**Supplementary note: side-chain substitutions in a nanobody modelled against a steroid delta-isomerase**

An arginine on a helix marks the centre of this site, its positive charge set beside an oily patch of leucine, methionine and isoleucine. The target was steroid delta-isomerase from Bacteroidota, possibly one domain of the full protein. The binder was a nanobody, numbered here sequentially along the chain. Structures and binding outcomes alike were computed by a prediction model; they are plausible estimates, and nothing was measured.

Target sequence: MAQESIETIAEKLAQEQLDAYNNRDADAFILPYAENVKVFNFPDQLLYEGRDEMYGLYGRMFSRTPDLHCKLVNRIVLGNTVIDQEEVTIRKEEPPMRAIAIYKIIDGKIAEVYFIRED

Starting nanobody sequence: EVQLVESGGGLVQAGDSLRLSCTASGRISRRYFVAWFRQAPGKEREFVSVIFLSTDDTDYADSVRGRFSISADSAKNTVYLQMNSLKPEDTAVYYCAVAKNYWALLYELVNLYAHWGQGTQVTVSS

The arginine is target Arg64. In the starting model, binder Tyr107 and Glu108, both in the third binding loop (CDR3), engaged it, as did Asp59 in the second loop (CDR2). Leu105, Leu106 and Leu109 of CDR3 covered the neighbouring oily surface, while Asn111 reached a target strand. Each candidate below was compared with the parent sequence, meaning the best design up to that point.

1. The first candidate carried Tyr107→Asp and Asn111→Asp, both in CDR3. Tyr107 had hydrogen-bonded to target Arg64 and stacked against it; the Asn111 side chain had hydrogen-bonded to the backbone of target Leu46. Mutant Tyr107→Asp/Asn111→Asp; the target binding was predicted to be greatly diminished, and the parent sequence was retained. The model could not place either new side chain reliably, so the contacts neither explained the loss nor divided it between the two mutations.

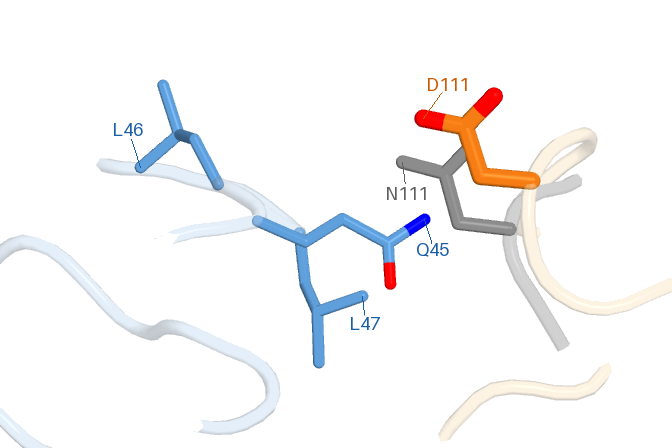
Close-up of Asn111→Asp, with the old side chain in gray, the new one in orange and target residues Gln45, Leu46 and Leu47 in blue. These views use one predicted model apiece and draw its polar contacts as dashes; some don't hold up in repeat predictions, and the text doesn't count them.

2. The next candidate carried Leu105→Val in CDR3. Leu105 had nestled against target Met61 and Ile90, and its backbone had hydrogen-bonded to Arg64. In silico, the Leu105→Val variant's affinity declined relative to the running best, and the parent sequence stood. Val105 touched Tyr58 and Met61 but lost Ile90 and the backbone hydrogen bond. The shorter side chain probably filled the oily surface less completely.

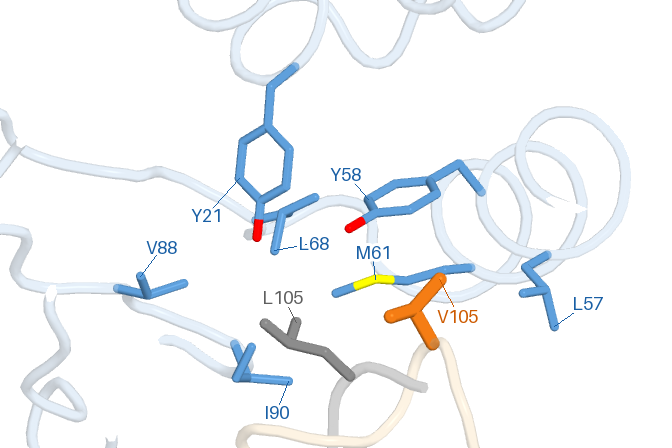
Close-up of Leu105→Val beside target residues Tyr21, Leu57, Tyr58, Met61, Leu68, Val88 and Ile90.

3. This candidate carried Thr55→Val in CDR2, where Thr55 had made only light contact with target Arg91 and Glu94. Binding with Thr55→Val was predicted to hold at about the same level, so the parent sequence was kept. Val55 sat more closely against both residues. An oily side chain offers no polar partner to two charged ones, which may be why the added contact brought no clear gain.

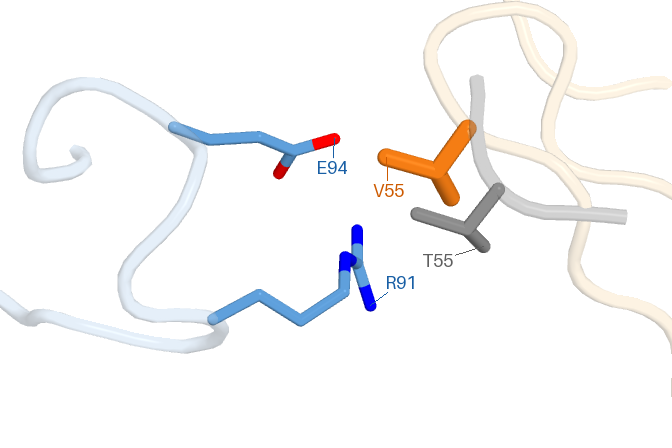
Close-up of Thr55→Val beside target residues Arg91 and Glu94.

4. Two CDR3 mutations came together here: Glu108→Asp and Leu112→Pro. Glu108 had formed salt bridges with target Arg60 and Arg64 and had lain against Leu57 and Arg60, whereas Leu112 had grazed Arg117. Mutant Glu108→Asp/Leu112→Pro; the target binding was predicted to be greatly diminished, and neither mutation was carried forward. No trustworthy placement emerged for either residue. Asp is shorter than Glu and proline restricts the backbone, but the pair could not show which change mattered.

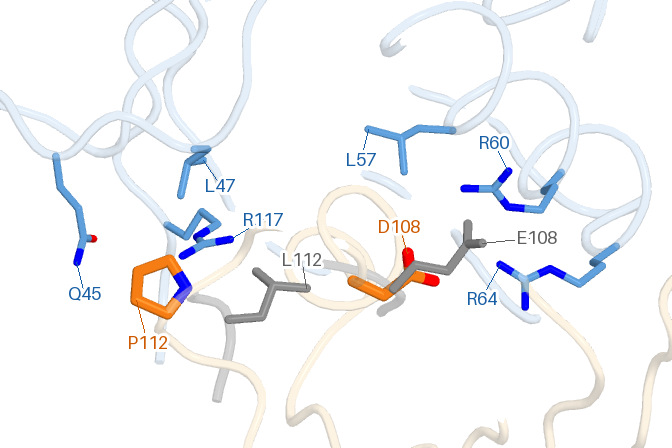
Close-up of Glu108→Asp and Leu112→Pro beside target residues Gln45, Leu47, Leu57, Arg60, Arg64 and Arg117.

5. This candidate paired Ser54→Thr with Asp57→Glu in CDR2. Ser54 had hydrogen-bonded to target Glu94, and Asp57 had lightly touched Arg91. In silico, the Ser54→Thr/Asp57→Glu variant's affinity was about on par with the running best, and the parent sequence remained. Thr54 preserved the hydrogen bond, as its retained hydroxyl would allow, and Glu57 gained a salt bridge with Arg91. The contacts did not explain why that extra bridge brought no visible benefit.

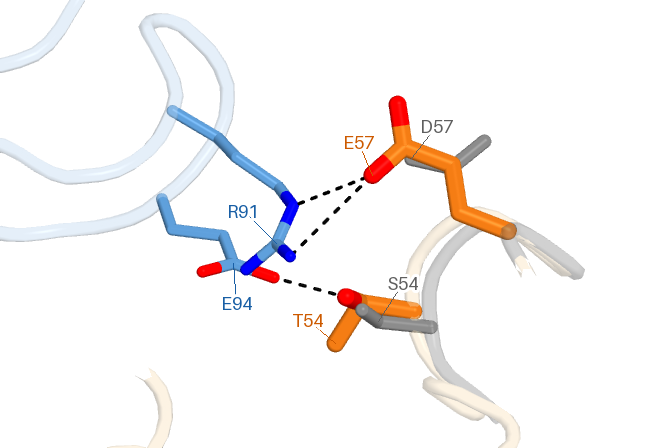
Close-up of Ser54→Thr and Asp57→Glu beside target residues Arg91 and Glu94.

6. Here Tyr107→Ser was combined with Leu112→Val, both in CDR3. Tyr107 had hydrogen-bonded to and stacked on target Arg64; Leu112 had lightly touched Arg117. Binding with Tyr107→Ser/Leu112→Val was predicted to worsen, and the parent sequence was kept. Ser107 held no lasting contact with the target, and Val112 brushed Leu47 instead. The backbone hydrogen bond from Leu105 to Arg64 also disappeared. Serine is probably too small to replace tyrosine's contacts, although the pair left the contribution of Val112 open.

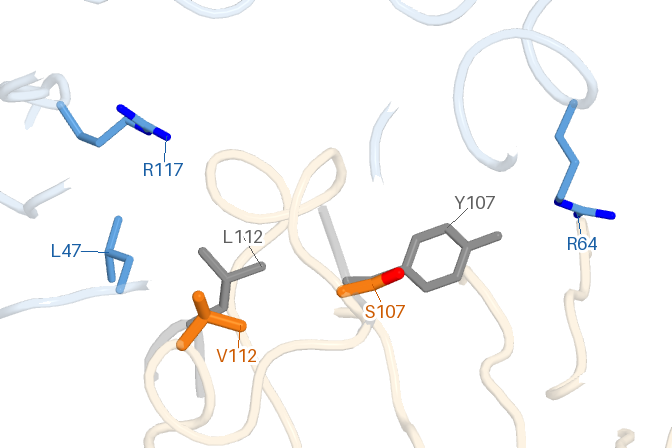
Close-up of Tyr107→Ser and Leu112→Val beside target residues Leu47, Arg64 and Arg117.

7. This candidate joined Phe52→Asp in CDR2 to Tyr107→Trp in CDR3. Phe52 had made slight contact with target Arg91, while Tyr107 had both hydrogen-bonded to and stacked on Arg64. Mutant Phe52→Asp/Tyr107→Trp; the target binding was predicted to be diminished, and the parent sequence stood. Asp52 formed a salt bridge with Arg91. Trp107 still lay against Arg64 but lacked the hydrogen bond, a loss that may have outweighed the new bridge. The two effects were not separated.

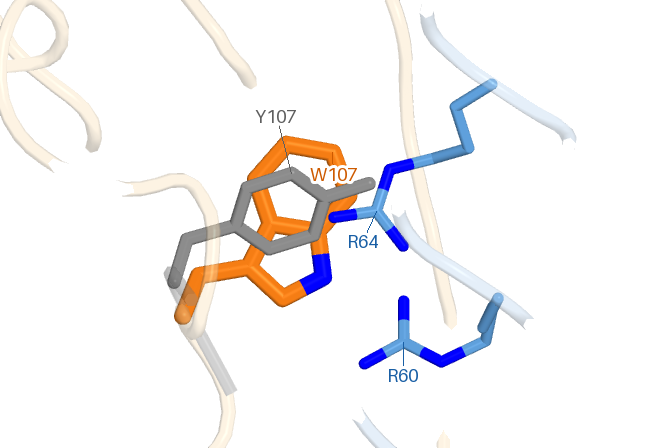
Close-up of Tyr107→Trp beside target residues Arg60 and Arg64.

8. The mutations here were Thr55→Asn in CDR2 and Tyr102→Lys in CDR3. Thr55 had lightly touched target Arg91 and Glu94; Tyr102 had made similarly light contact with Met97, Glu118 and Asp119. In silico, the Thr55→Asn/Tyr102→Lys variant's affinity improved over the running best, and both mutations entered the parent sequence. Lys102 formed a salt bridge with Asp119 and a side-chain hydrogen bond to the backbone of Glu118, while Asn55 merely grazed Arg91. A positive charge suits this acidic corner, though the gain belonged to the pair.

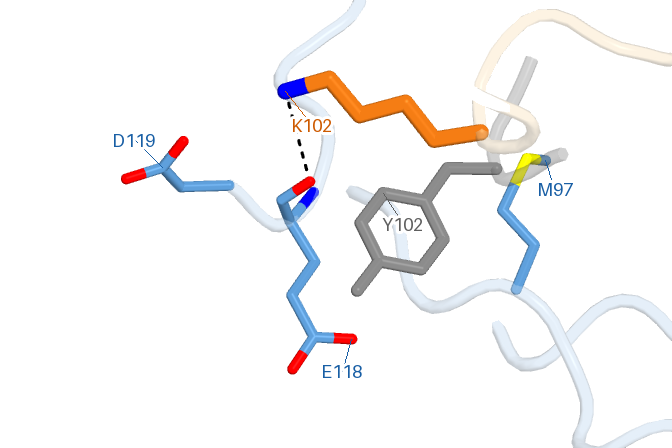
Close-up of Tyr102→Lys beside target residues Met97, Glu118 and Asp119.

9. Against the updated parent sequence, this candidate carried Ser54→Tyr in CDR2 and Trp103→Phe in CDR3. Ser54 now only brushed target Glu94, and Trp103 lay across Asn41 and Arg117. Binding with Ser54→Tyr/Trp103→Phe was predicted to hold at about the same level, and neither mutation was adopted. Tyr54 hydrogen-bonded to Arg91 and Glu94, whereas Phe103 kept Arg117 but lost Asn41. The larger residue at 54 may have offset the smaller ring at 103, but the pair could not confirm this.

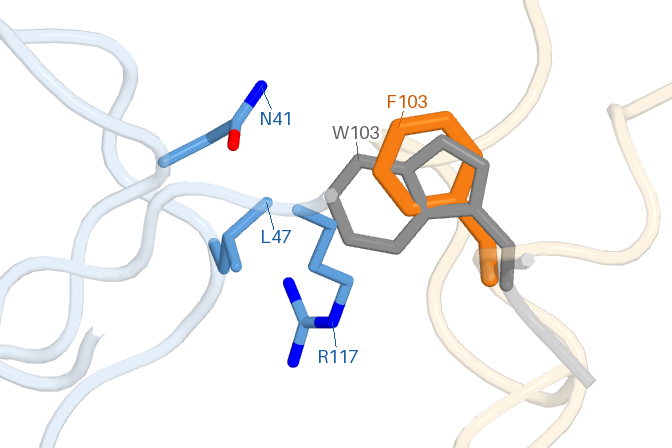
Close-up of Trp103→Phe beside target residues Asn41, Leu47 and Arg117.

10. Two CDR3 mutations were combined: Asn101→Arg and Leu109→Ile. Asn101 had no lasting contact with the target; Leu109 had rested on target Tyr48 and Leu57. Mutant Asn101→Arg/Leu109→Ile; the target binding was predicted to be enhanced, and both mutations joined the parent sequence. Ile109 kept its earlier contacts and added Leu47, while Arg101 still found no steady partner. Elsewhere, salt bridges appeared from Asp57 to Arg91 and from Lys100 to Asp119. The branched isoleucine probably suited the oily surface, but the gain could not be assigned to it alone.

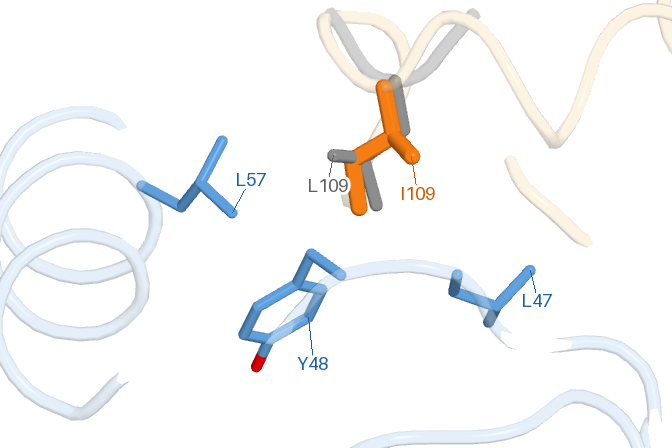
Close-up of Leu109→Ile beside target residues Leu47, Tyr48 and Leu57.

11. This candidate carried Lys102→His and Leu105→His in CDR3. Lys102 had paired with target Asp119 and lain along Arg117 and Glu118; Leu105 had contacted Met61, Leu68 and Ile90. In silico, the Lys102→His/Leu105→His variant's affinity declined relative to the running best, and the parent sequence was retained. His102 hydrogen-bonded to the backbone of Glu118 but lost the salt bridge with Asp119. His105 reached Met97 but gave up Leu68. Losing lysine's dependable positive charge probably contributed, alongside an unresolved effect at 105.

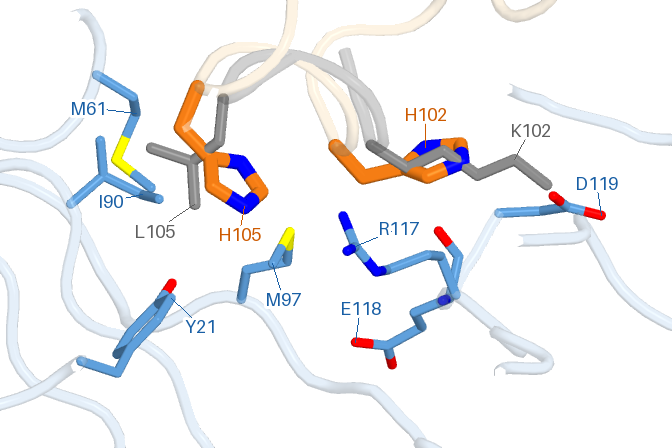
Close-up of Leu105→His and Lys102→His beside target residues Tyr21, Met61, Ile90, Met97, Arg117, Glu118 and Asp119.

12. Here Trp103→Tyr accompanied Ile109→Leu, a return to the starting residue at 109. Trp103 had covered target Asn41, Leu47, Phe115 and Arg117; Ile109 had contacted Leu47, Tyr48 and Leu57. Binding with Trp103→Tyr/Ile109→Leu was predicted to worsen, and the parent sequence stood. Tyr103 kept only Arg117, and Leu109 lost Leu47. The smaller ring at 103 probably covered less of the target, but the contribution of each mutation remained unknown.

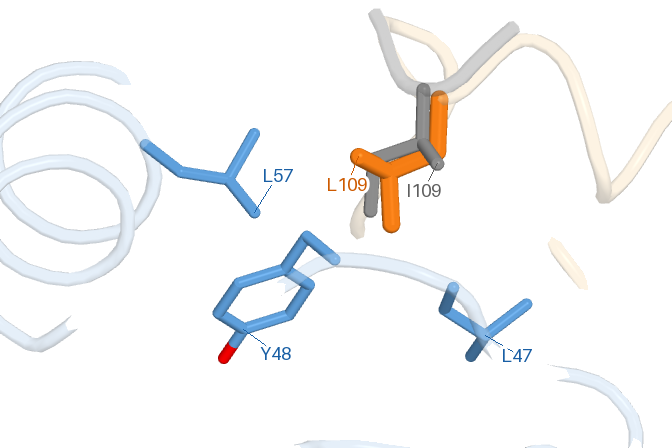
Close-up of Ile109→Leu beside target residues Leu47, Tyr48 and Leu57.

13. This candidate tested Tyr107→Asp alone. Tyr107 had hydrogen-bonded to target Arg64 and stacked on it. Mutant Tyr107→Asp; the target binding was predicted to be greatly diminished, and the parent sequence was kept. Asp107 did form a salt bridge with Arg64, but Leu105 lost its backbone hydrogen bond to that arginine and Leu106 lost Tyr58. Opposite charge alone apparently did not compensate for the broad aromatic ring.

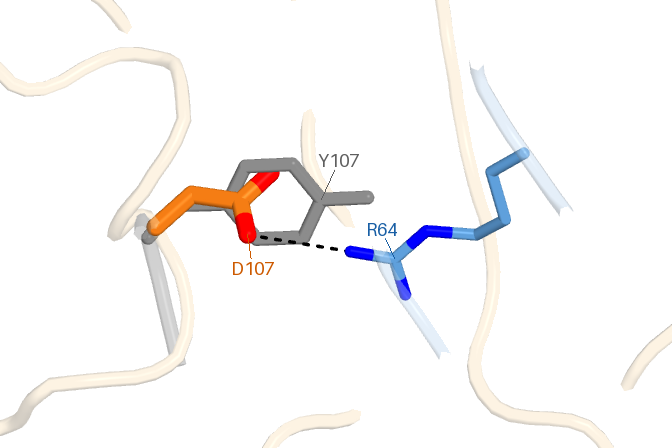
Close-up of Tyr107→Asp beside target residue Arg64.

14. The single mutation here was Ile109→Trp in CDR3. Ile109 had fitted against target Leu47, Tyr48 and Leu57. In silico, the Ile109→Trp variant's affinity declined sharply relative to the running best, and the parent sequence remained. The model gave no dependable position for Trp109, so its contacts could not be read. Tryptophan is much bulkier than isoleucine, and crowding is a reasonable but unproven explanation.

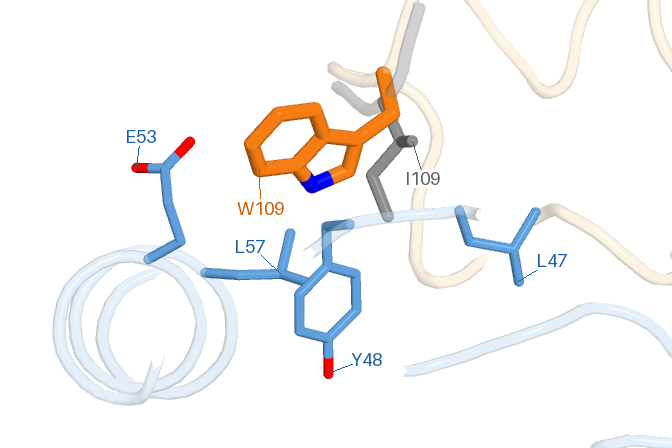
Close-up of Ile109→Trp beside target residues Leu47, Tyr48, Glu53 and Leu57.

15. This candidate carried Glu108→Met and Asn111→Tyr in CDR3. Glu108 had bridged target Arg60 and Arg64; the Asn111 side chain had hydrogen-bonded to the backbones of Leu46 and Leu47, while its own backbone bonded to Gln45. Binding with Glu108→Met/Asn111→Tyr was predicted to worsen greatly, and neither mutation was adopted. Met108 touched only Arg60, and Tyr111 lost the side-chain hydrogen bonds while keeping the backbone one. Uncharged methionine cannot pair with arginine, a likely part of a loss shared by two mutations.

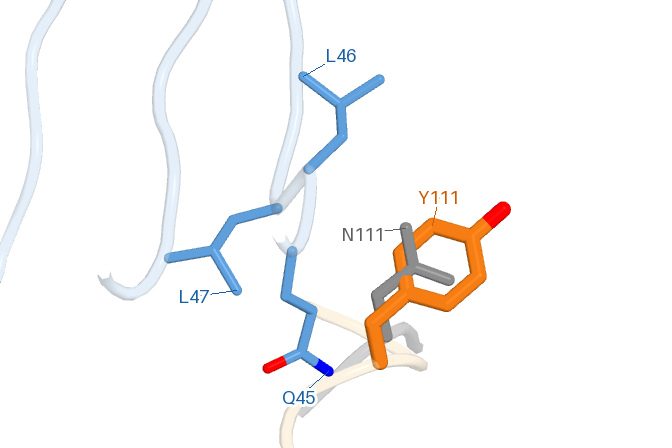
Close-up of Asn111→Tyr beside target residues Gln45, Leu46 and Leu47.

16. Asn111→Tyr appeared again, now with Asp59→Tyr in CDR2. Asp59 had lightly touched target Arg64, and Asn111 had made the same strand contacts as before. Mutant Asp59→Tyr/Asn111→Tyr; the target binding was predicted to be greatly diminished, and the parent sequence stood. Neither tyrosine could be placed with confidence. The contacts therefore gave no explanation, and the two mutations could not be told apart.

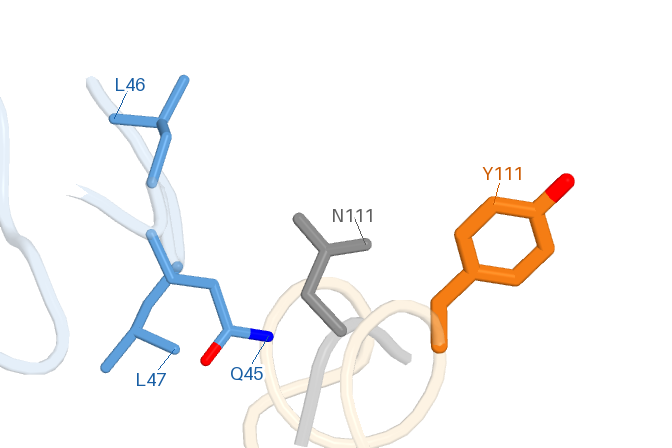
Close-up of Asn111→Tyr, with the variant laid onto the earlier design's pose, beside target residues Gln45, Leu46 and Leu47.

17. This candidate carried Leu112→Val alone, near the end of CDR3. Leu112 had rested against target Leu47. In silico, the Leu112→Val variant's affinity improved over the running best, and the mutation entered the parent sequence. Val112 touched Leu47 only lightly, while Leu106 gained Leu57 and lost Tyr58. The benefit came from this single mutation, but the contacts did not clearly explain it.

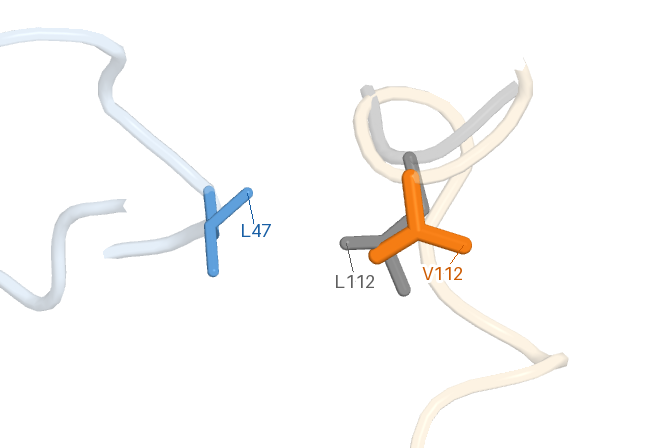
Close-up of Leu112→Val beside target residue Leu47.

18. This candidate combined Asp59→Asn in CDR2 with Val112→Ile in CDR3. Asp59 had lightly touched target Arg64, and Val112 had done the same with Leu47. Binding with Asp59→Asn/Val112→Ile was predicted to hold at about the same level, and the parent sequence was unchanged. Both new residues kept those light contacts, consistent with the small effect.

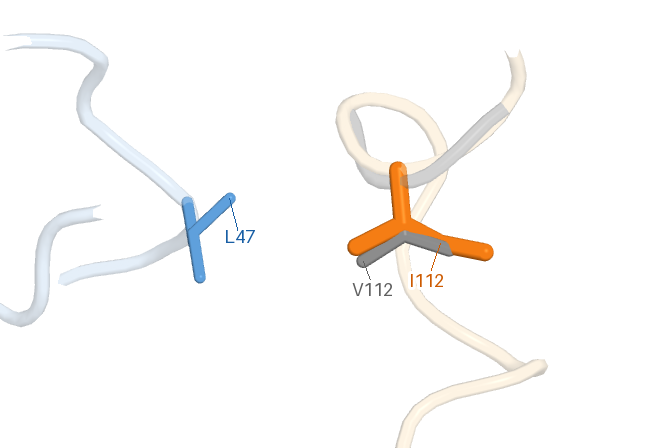
Close-up of Val112→Ile beside target residue Leu47.

The best design overall was therefore the parent sequence carrying Thr55→Asn, Asn101→Arg, Tyr102→Lys, Leu109→Ile and Leu112→Val. It was predicted to bind far better than the starting nanobody, and its modelled interface was confident. In that final model, Arg101 also formed a salt bridge with target Glu94.

Final nanobody sequence: EVQLVESGGGLVQAGDSLRLSCTASGRISRRYFVAWFRQAPGKEREFVSVIFLSNDDTDYADSVRGRFSISADSAKNTVYLQMNSLKPEDTAVYYCAVAKRKWALLYEIVNVYAHWGQGTQVTVSS

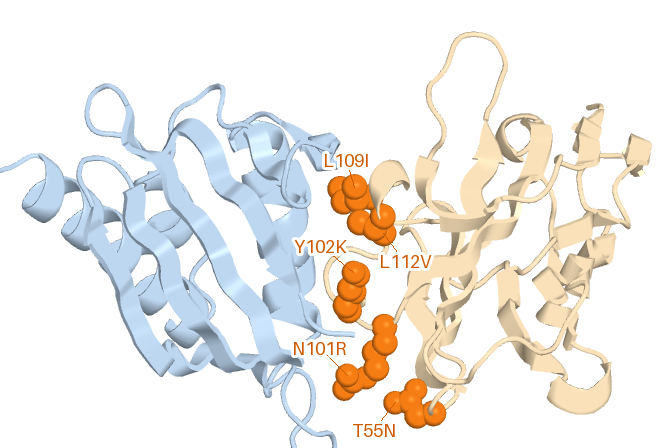
The whole final complex, with the target in pale blue, the binder in pale orange and the side chains that differ from the start as orange spheres.

What this target wants from a binder, as far as the predictions go, is a CDR3 that joins oily contacts to well-placed polar ones. At 107, they favored tyrosine, which both stacks on and hydrogen-bonds to target Arg64; aspartate alone was much worse, and serine and tryptophan fared worse within pairs. At 108, glutamate appeared valuable for bridging Arg60 and Arg64, although its replacements were tested only in company.

The oily surface favored leucine at 105, where valine alone was worse, and a mid-sized residue at 109. Isoleucine there belonged to an improved pair, and tryptophan alone was strongly disfavored. Tryptophan at 103 offered broad contact, but its smaller replacements came only in pairs, with mixed results. At 112, valine was favored over leucine, for reasons the contacts left unclear.

Near target Glu118 and Asp119, the predictions favored a positive side chain at 102, with lysine arriving in an improved pair and histidine in a worse one. Asparagine at 111 seemed worth keeping for its hydrogen bonds to the strand backbone, since every pair that replaced it lost heavily. CDR2 positions 54, 55 and 57 tolerated several changes without clear loss. The main things to avoid were giving up the aromatic ring at 107, forcing bulk into 109, and assuming that any new salt bridge will repay the contacts lost to make it.